# Fitting a minibinder to the helical face of an AsnC family regulator

The surface this binder covers is built mostly from helices, with a short loop along one edge. It offers a nonpolar patch around a tyrosine, bordered by positively charged arginines. The target is an AsnC family transcriptional regulator from Terracoccus luteus, and the sequence may represent just one domain of it.

Target sequence: MSRIDAVDRQILTELVGDARVSMRDLAARVHVSRANAYARVRRLIDDGVIERFTAQVAPEEVGLGTTAYVSMRIQQNSWQAVADHLSGVPGVEHIALCSGDFDVVALVRTRDTSHLRDLVLEDIRAVPGVVTTRTVVVLDEVRPVFGVGGAATAMANGAEPAPGS

Starting minibinder, 86 residues: GKERIVKLEKMTITVARSEEDGKDYLAIEYRNQKSGNVWNPRYELEELDKKELREIMQELLKAVESEDEKERIIALFKSVIEEMEQ

The two are predicted to dock like this:
Amino acid sequence: MSRIDAVDRQILTELVGDARVSMRDLAARVHVSRANAYARVRRLIDDGVIERFTAQVAPEEVGLGTTAYVSMRIQQNSWQAVADHLSGVPGVEHIALCSGDFDVVALVRTRDTSHLRDLVLEDIRAVPGVVTTRTVVVLDEVRPVFGVGGAATAMANGAEPAPGS
Amino acid sequence: GKERIVKLEKMTITVARSEEDGKDYLAIEYRNQKSGNVWNPRYELEELDKKELREIMQELLKAVESEDEKERIIALFKSVIEEMEQ
């Protein structure tokens, strides 16, 4: 059970934009003491609201020039086993259980189309429980910043006025 | 002051002088054992007053259960506060 108040949402917004923000600046921006800011981030980590801190890497700059979505139909009751296998496959960045015509979609990044073919044939289709696959190569992508208090979430109208400092 | 490190089960508290800019800092590395998530914020000591240091200490004391760990936290913060009075 996660309880997120308006200050927590502001903290999350700041951290998503710049996780390296100082405790001084974070506390000032969200209008709490430095001790309270620390305690709130610690709680957000412990509650699983903040899952981890990481760097966002441009795949092409590290030689991963091919991106694809691989959709899968899987056997009944195979989700956990498929997810566990795929989680260990290098190049598999995201795995989702889906509604609709396909059961699972994976986002994969590989060096090139030859390596994509190999990953699909040897590391996805070979997984027990995977019945069929369909691969869609990504031609271009945009990765916007995650919106904590974004369009779908009602922002508190009573949220504090913008800080004056 | 010399580097002071208090290593606890869920956190490591460091008071030291940065080699990069020569400023004294307080760092509190927090480790979530279940997720493996590590967070290591730091404060510049010259920007903190005694009240803020006590507030930080109180939040850390809430995070630990061992009386031995609590005593080590208190001793560290007491030493920092005493240095500020010089």

Every structure and binding effect described here is a computed prediction, and none has been measured.

At the start, the binder lays its strands and a connecting loop across the target's M23, Y38, V41, I45 and F53. Its first helix runs past the target's A35 and A39, while its acidic side chains meet the target's R24, R34 and R42. Each round makes one mutation in the current lead, the best design so far, and is judged against that lead.

## Round 1: L60W

L60W is computed to be strongly unfavorable. The leucine, on the binder's first helix, rests against the target's Y38. With tryptophan there, the complex cannot be modelled reliably, so its new contacts are unknown. The large, rigid ring may simply not fit. The starting design remains the current lead.

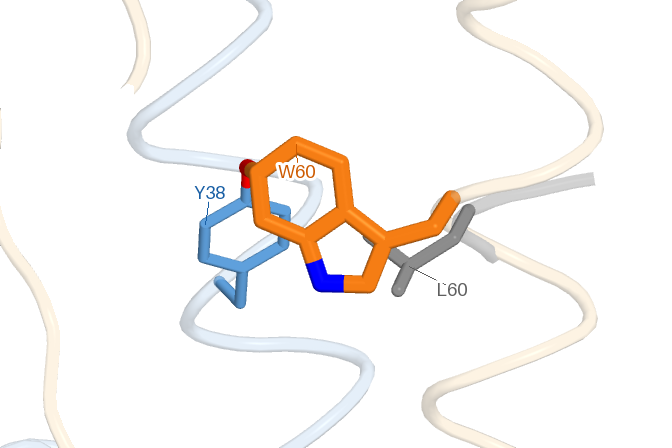
L60W beside the target's Y38, with the old side chain in gray, the new one in orange and target residues in blue. Here and below, any dashes link polar atoms that lie close in one sampled model; the discussion ignores those that don't recur across predictions.

## Round 2: Y43F

The calculation favors Y43F. On the binder's fifth strand, tyrosine touches the target's M23 and R34 and hydrogen-bonds to the R34 backbone. Phenylalanine gives up that bond, keeps both neighbors and also reaches the target's Y38, while binder N37 slips off target I45. A purely nonpolar ring seems to suit this spot better than one bearing a hydroxyl. This variant becomes the current lead.

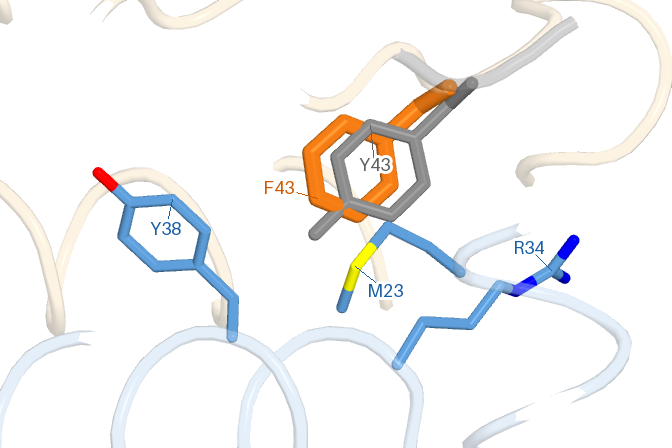
Y43F with the target's M23, R34 and Y38.

## Round 3: Y30E

Y30E is computed to be roughly neutral. The tyrosine, on the third strand, lies against the target's R42, I45 and D46 and hydrogen-bonds to D46. Glutamate instead forms a salt bridge with target R42 and a hydrogen bond with target Y38, which binder E59 now touches too. The new interactions apparently offset the lost ones. The lead keeps Y30.

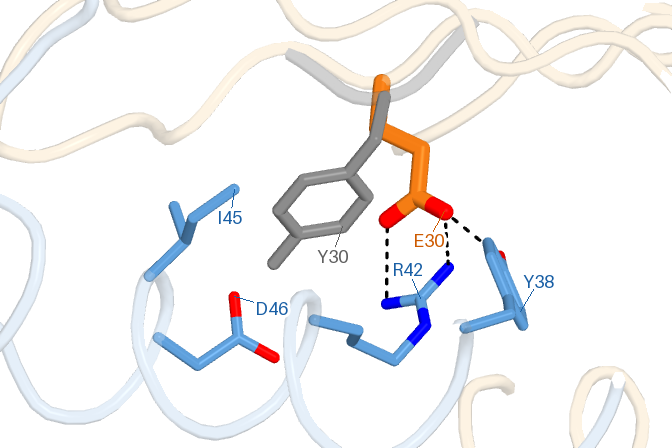
Y30E with the target's Y38, R42, I45 and D46.

## Round 4: L48R

L48R is heavily disfavored by the calculation. This loop leucine leans on the target's R34, whose long stem offers a nonpolar surface. The arginine variant yields no trustworthy arrangement of the complex, though repulsion between neighboring positive charges is a plausible cause. Leucine stays.

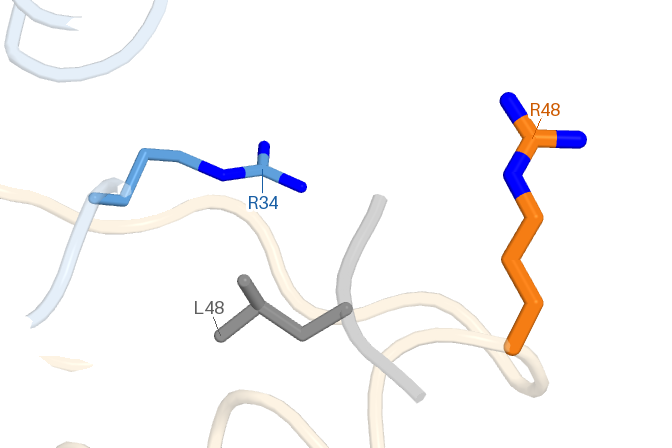
L48R near the target's R34, with the variant laid onto the earlier design's pose.

## Round 5: E47Q

With E47Q, the calculation sees little change. The loop glutamate forms salt bridges with the target's R24 and R34, and its backbone hydrogen-bonds to R34. Neutral glutamine keeps only the backbone bond. Elsewhere, binder E59 gains a salt bridge with target R42 and binder Y30 leaves target I45. The lost bridges may be worth little, or the new one may compensate. E47 is retained.

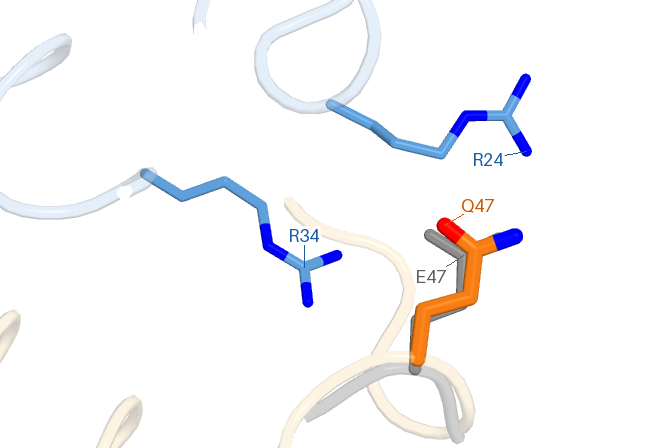
E47Q with the target's R24 and R34.

## Round 6: I28G

The calculation disfavors I28G. Isoleucine on the third strand helps cover the target's Y38, whereas glycine makes no lasting contact. Binder S35 gains a hydrogen bond to the target's E51 backbone, and binder E59 engages target Y38 and R42, but these do not make up the difference. Glycine probably leaves a gap and may loosen the strand. The lead is unchanged.

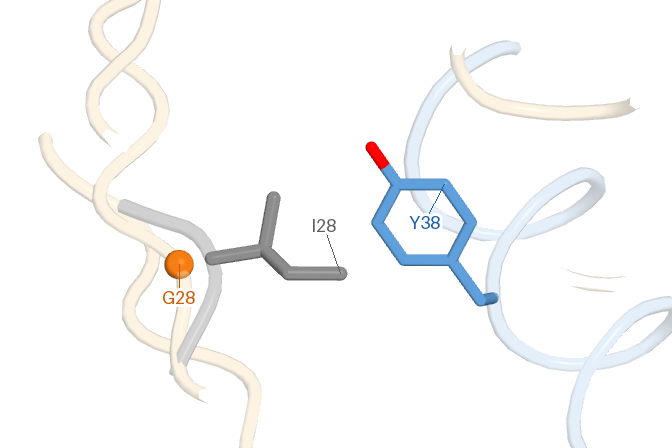
I28G beside the target's Y38.

## Round 7: W39I

W39I is computed to be unfavorable. From the fourth strand, tryptophan spans the target's M23, Y38, V41, I45 and F53. Isoleucine reaches all but M23. Binder N32 and N37 pick up contacts, while binder Y30, F43 and L48 each lose some. The smaller side chain likely underfills this broad patch, and W39 stays.

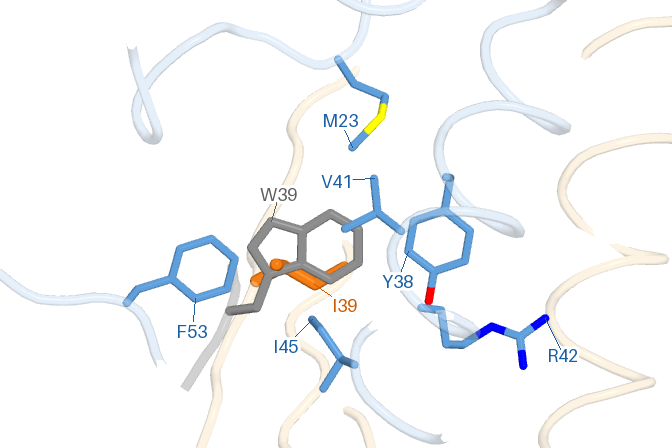
W39I with the target's M23, Y38, V41, R42, I45 and F53.

## Round 8: L48D

L48D is also disfavored by the calculation. Aspartate loses the leucine's contact with target R34 and finds no stable partner. The surrounding contacts rearrange: binder E44, D49 and E52 make new bonds to R34, while binder E47 lets go of both R24 and R34. Since either charge fares worse at position 48, the leucine's nonpolar contact probably helps seat this loop. It remains in the lead.

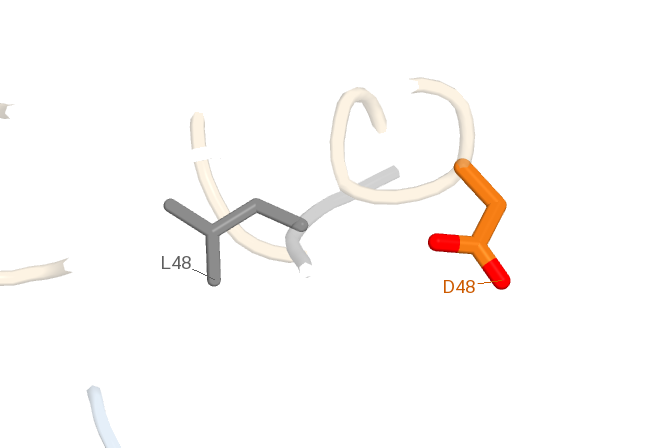
L48D, with the old binder laid onto the new pose and no target residue close enough to draw.

## Round 9: W39F

W39F is computed to be unfavorable. Phenylalanine keeps the target's M23, Y38, V41 and I45 but falls short of F53. Binder Y30 also loses target I45, and binder F43 loses target Y38. Isoleucine misses one end of the patch and phenylalanine the other, suggesting that tryptophan's reach is what matters. The lead keeps it.

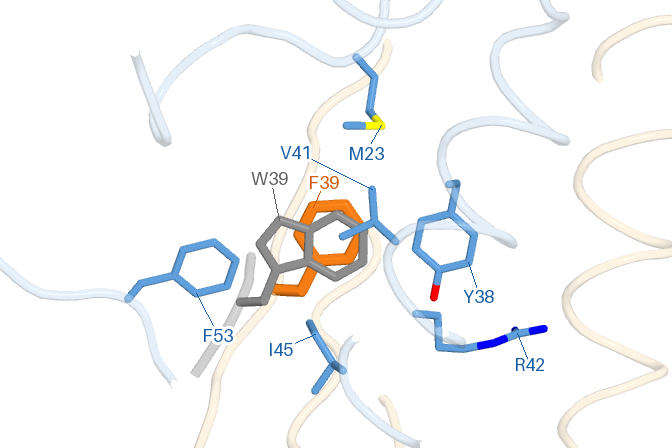
W39F with the target's M23, Y38, V41, R42, I45 and F53.

## Round 10: L60M

L60M is favored by the calculation. Like leucine, methionine sits against the target's Y38. Binder E59 now touches that ring as well, while binder Y30 loses target I45. These shifts do not clearly explain the gain, but a slender, flexible chain may settle into a space that tryptophan cannot use. M60 joins F43 in the current lead.

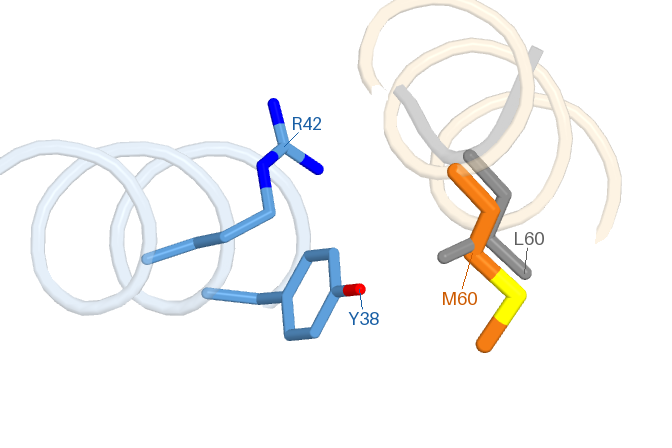
L60M with the target's Y38 and R42.

## Round 11: K50S

K50S makes essentially no difference to the calculation. Neither lysine nor serine at this position on the first helix holds a contact with the target, which is consistent with the flat result. K50 stays.

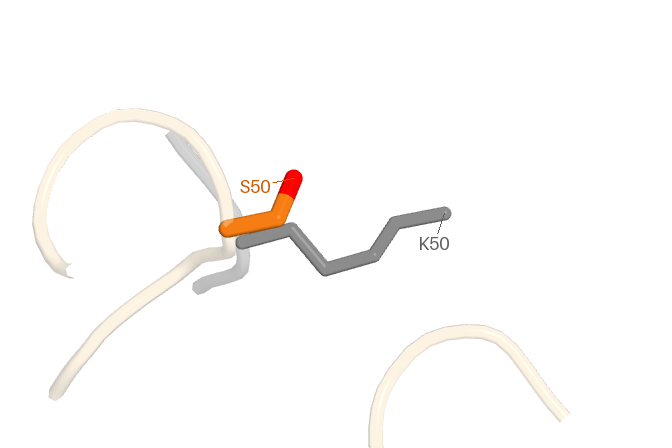
K50S, with no target residue close enough to draw.

## Round 12: E55I

The calculation disfavors E55I. The glutamate, on the first helix, only grazes the target's A35, and isoleucine makes fuller contact. Binder N37 also regains target I45, but binder E59 is no longer against A35. The contacts leave the result unexplained, although removing a negative charge near an arginine-rich surface could contribute. The mutation is dropped.

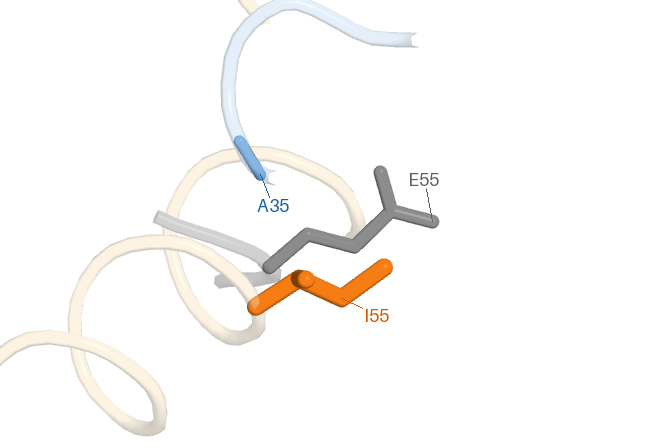
E55I beside the target's A35.

## Round 13: N37V

N37V is computed to be favorable. On the fourth strand, asparagine touches the target's R52 and hydrogen-bonds to the backbone of target F53. Valine trades these for nonpolar contact with target I45 and F53. It probably extends the cover that binder W39 provides, and its branched shape is well suited to a strand. The current lead now carries V37, F43 and M60.

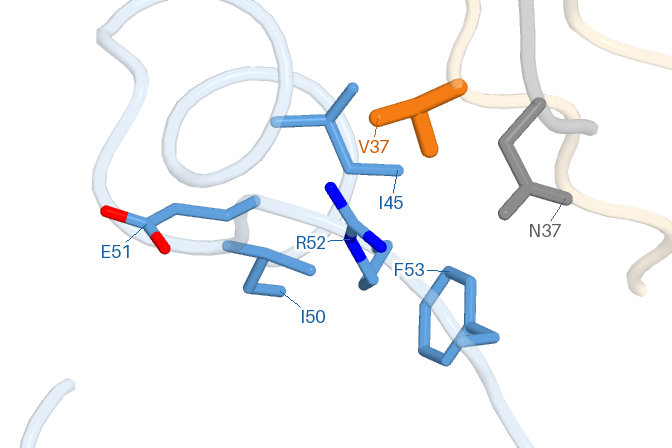
N37V with the target's I45, I50, E51, R52 and F53.

## Round 14: E52K

The calculation strongly disfavors E52K. This glutamate on the first helix forms a salt bridge with the target's R34, while lysine has no persistent target contact. Reversing the charge likely replaces attraction with repulsion, though this mutation cannot separate those effects. E52 stays.

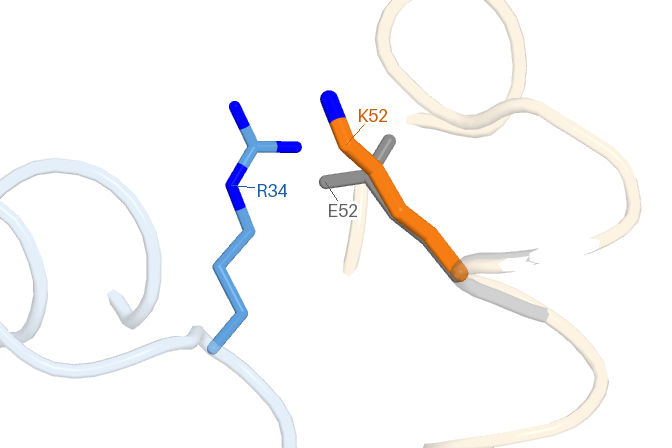
E52K near the target's R34.

## Round 15: E47D

E47D is computed to be about neutral. The shorter aspartate keeps the salt bridge to target R24 and the backbone hydrogen bond to target R34, but loses the R34 salt bridge. Glutamate, glutamine and aspartate all share that backbone bond, so it may matter more than the side chain. The lead keeps E47.

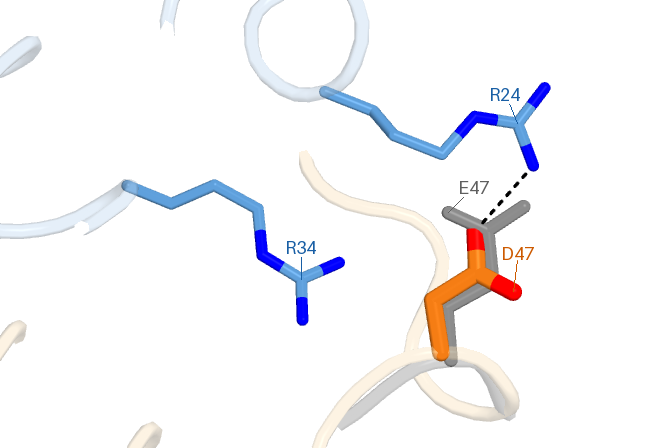
E47D with the target's R24 and R34.

## Round 16: R42K

R42K is neither favored nor disfavored by the calculation. The binder's own R42, on the fifth strand, just brushes the target's M23, and lysine does the same. With charge and contact preserved, little change is expected. The lead stands.

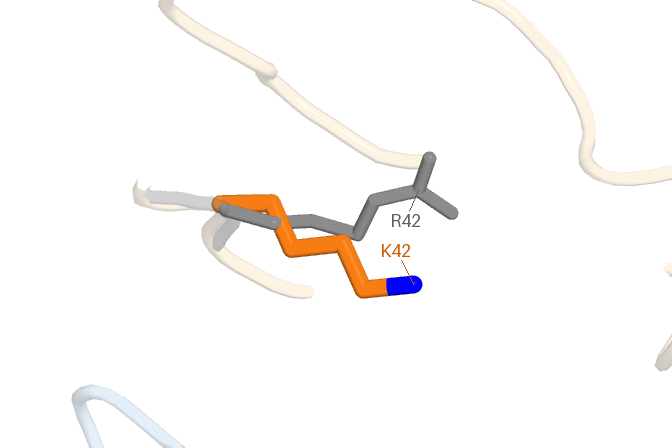
The binder's R42K, with no target residue close enough to draw.

## What this target wants from a binder

The best design overall combines N37V, Y43F and L60M. It is computed to be far more favorable than the start, and its interface is modelled with confidence.

Final sequence: GKERIVKLEKMTITVARSEEDGKDYLAIEYRNQKSGVVWNPRFELEELDKKELREIMQEMLKAVESEDEKERIIALFKSVIEEMEQ

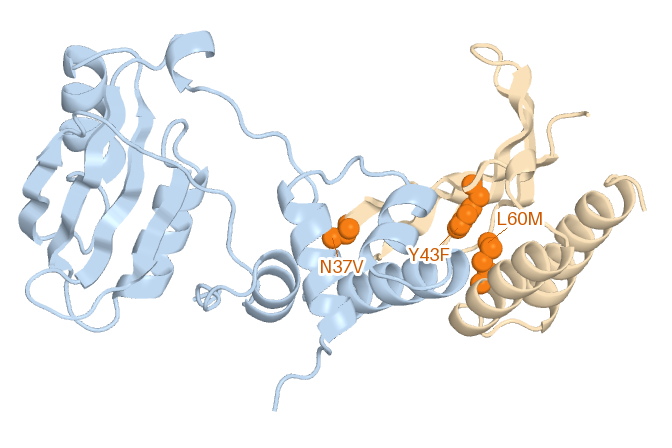
The final complex, with the target in pale blue, the binder in pale orange and the side chains that differ from the start as orange spheres.

Above all, the predictions favor well-fitted nonpolar cover over the target's M23, Y38, V41, I45 and F53. Binder W39 spans that patch, and both smaller replacements fare worse. Around target Y38, the preferred binder residues are a branched nonpolar side chain at 28, a plain aromatic ring at 43 and a flexible methionine at 60. A small nonpolar residue at 37 covers the I45 and F53 end. At both 37 and 43, giving up a hydrogen bond for more nonpolar contact is computed to be favorable.

At the target's R34, the predictions favor a leucine at binder position 48 and an acidic residue at 52. Binder positions 30 and 47 tolerate the polar alternatives tried, and the changes at peripheral positions 42 and 50 have little computed effect.

The changes to avoid, by these predictions, are positive charge next to target R34, either charge at binder position 48, shrinking I28 or W39, and putting tryptophan at 60. Nonpolar contact does not pay everywhere, either: at the edge of the interface, binder position 55 is predicted to do better with glutamate than with isoleucine.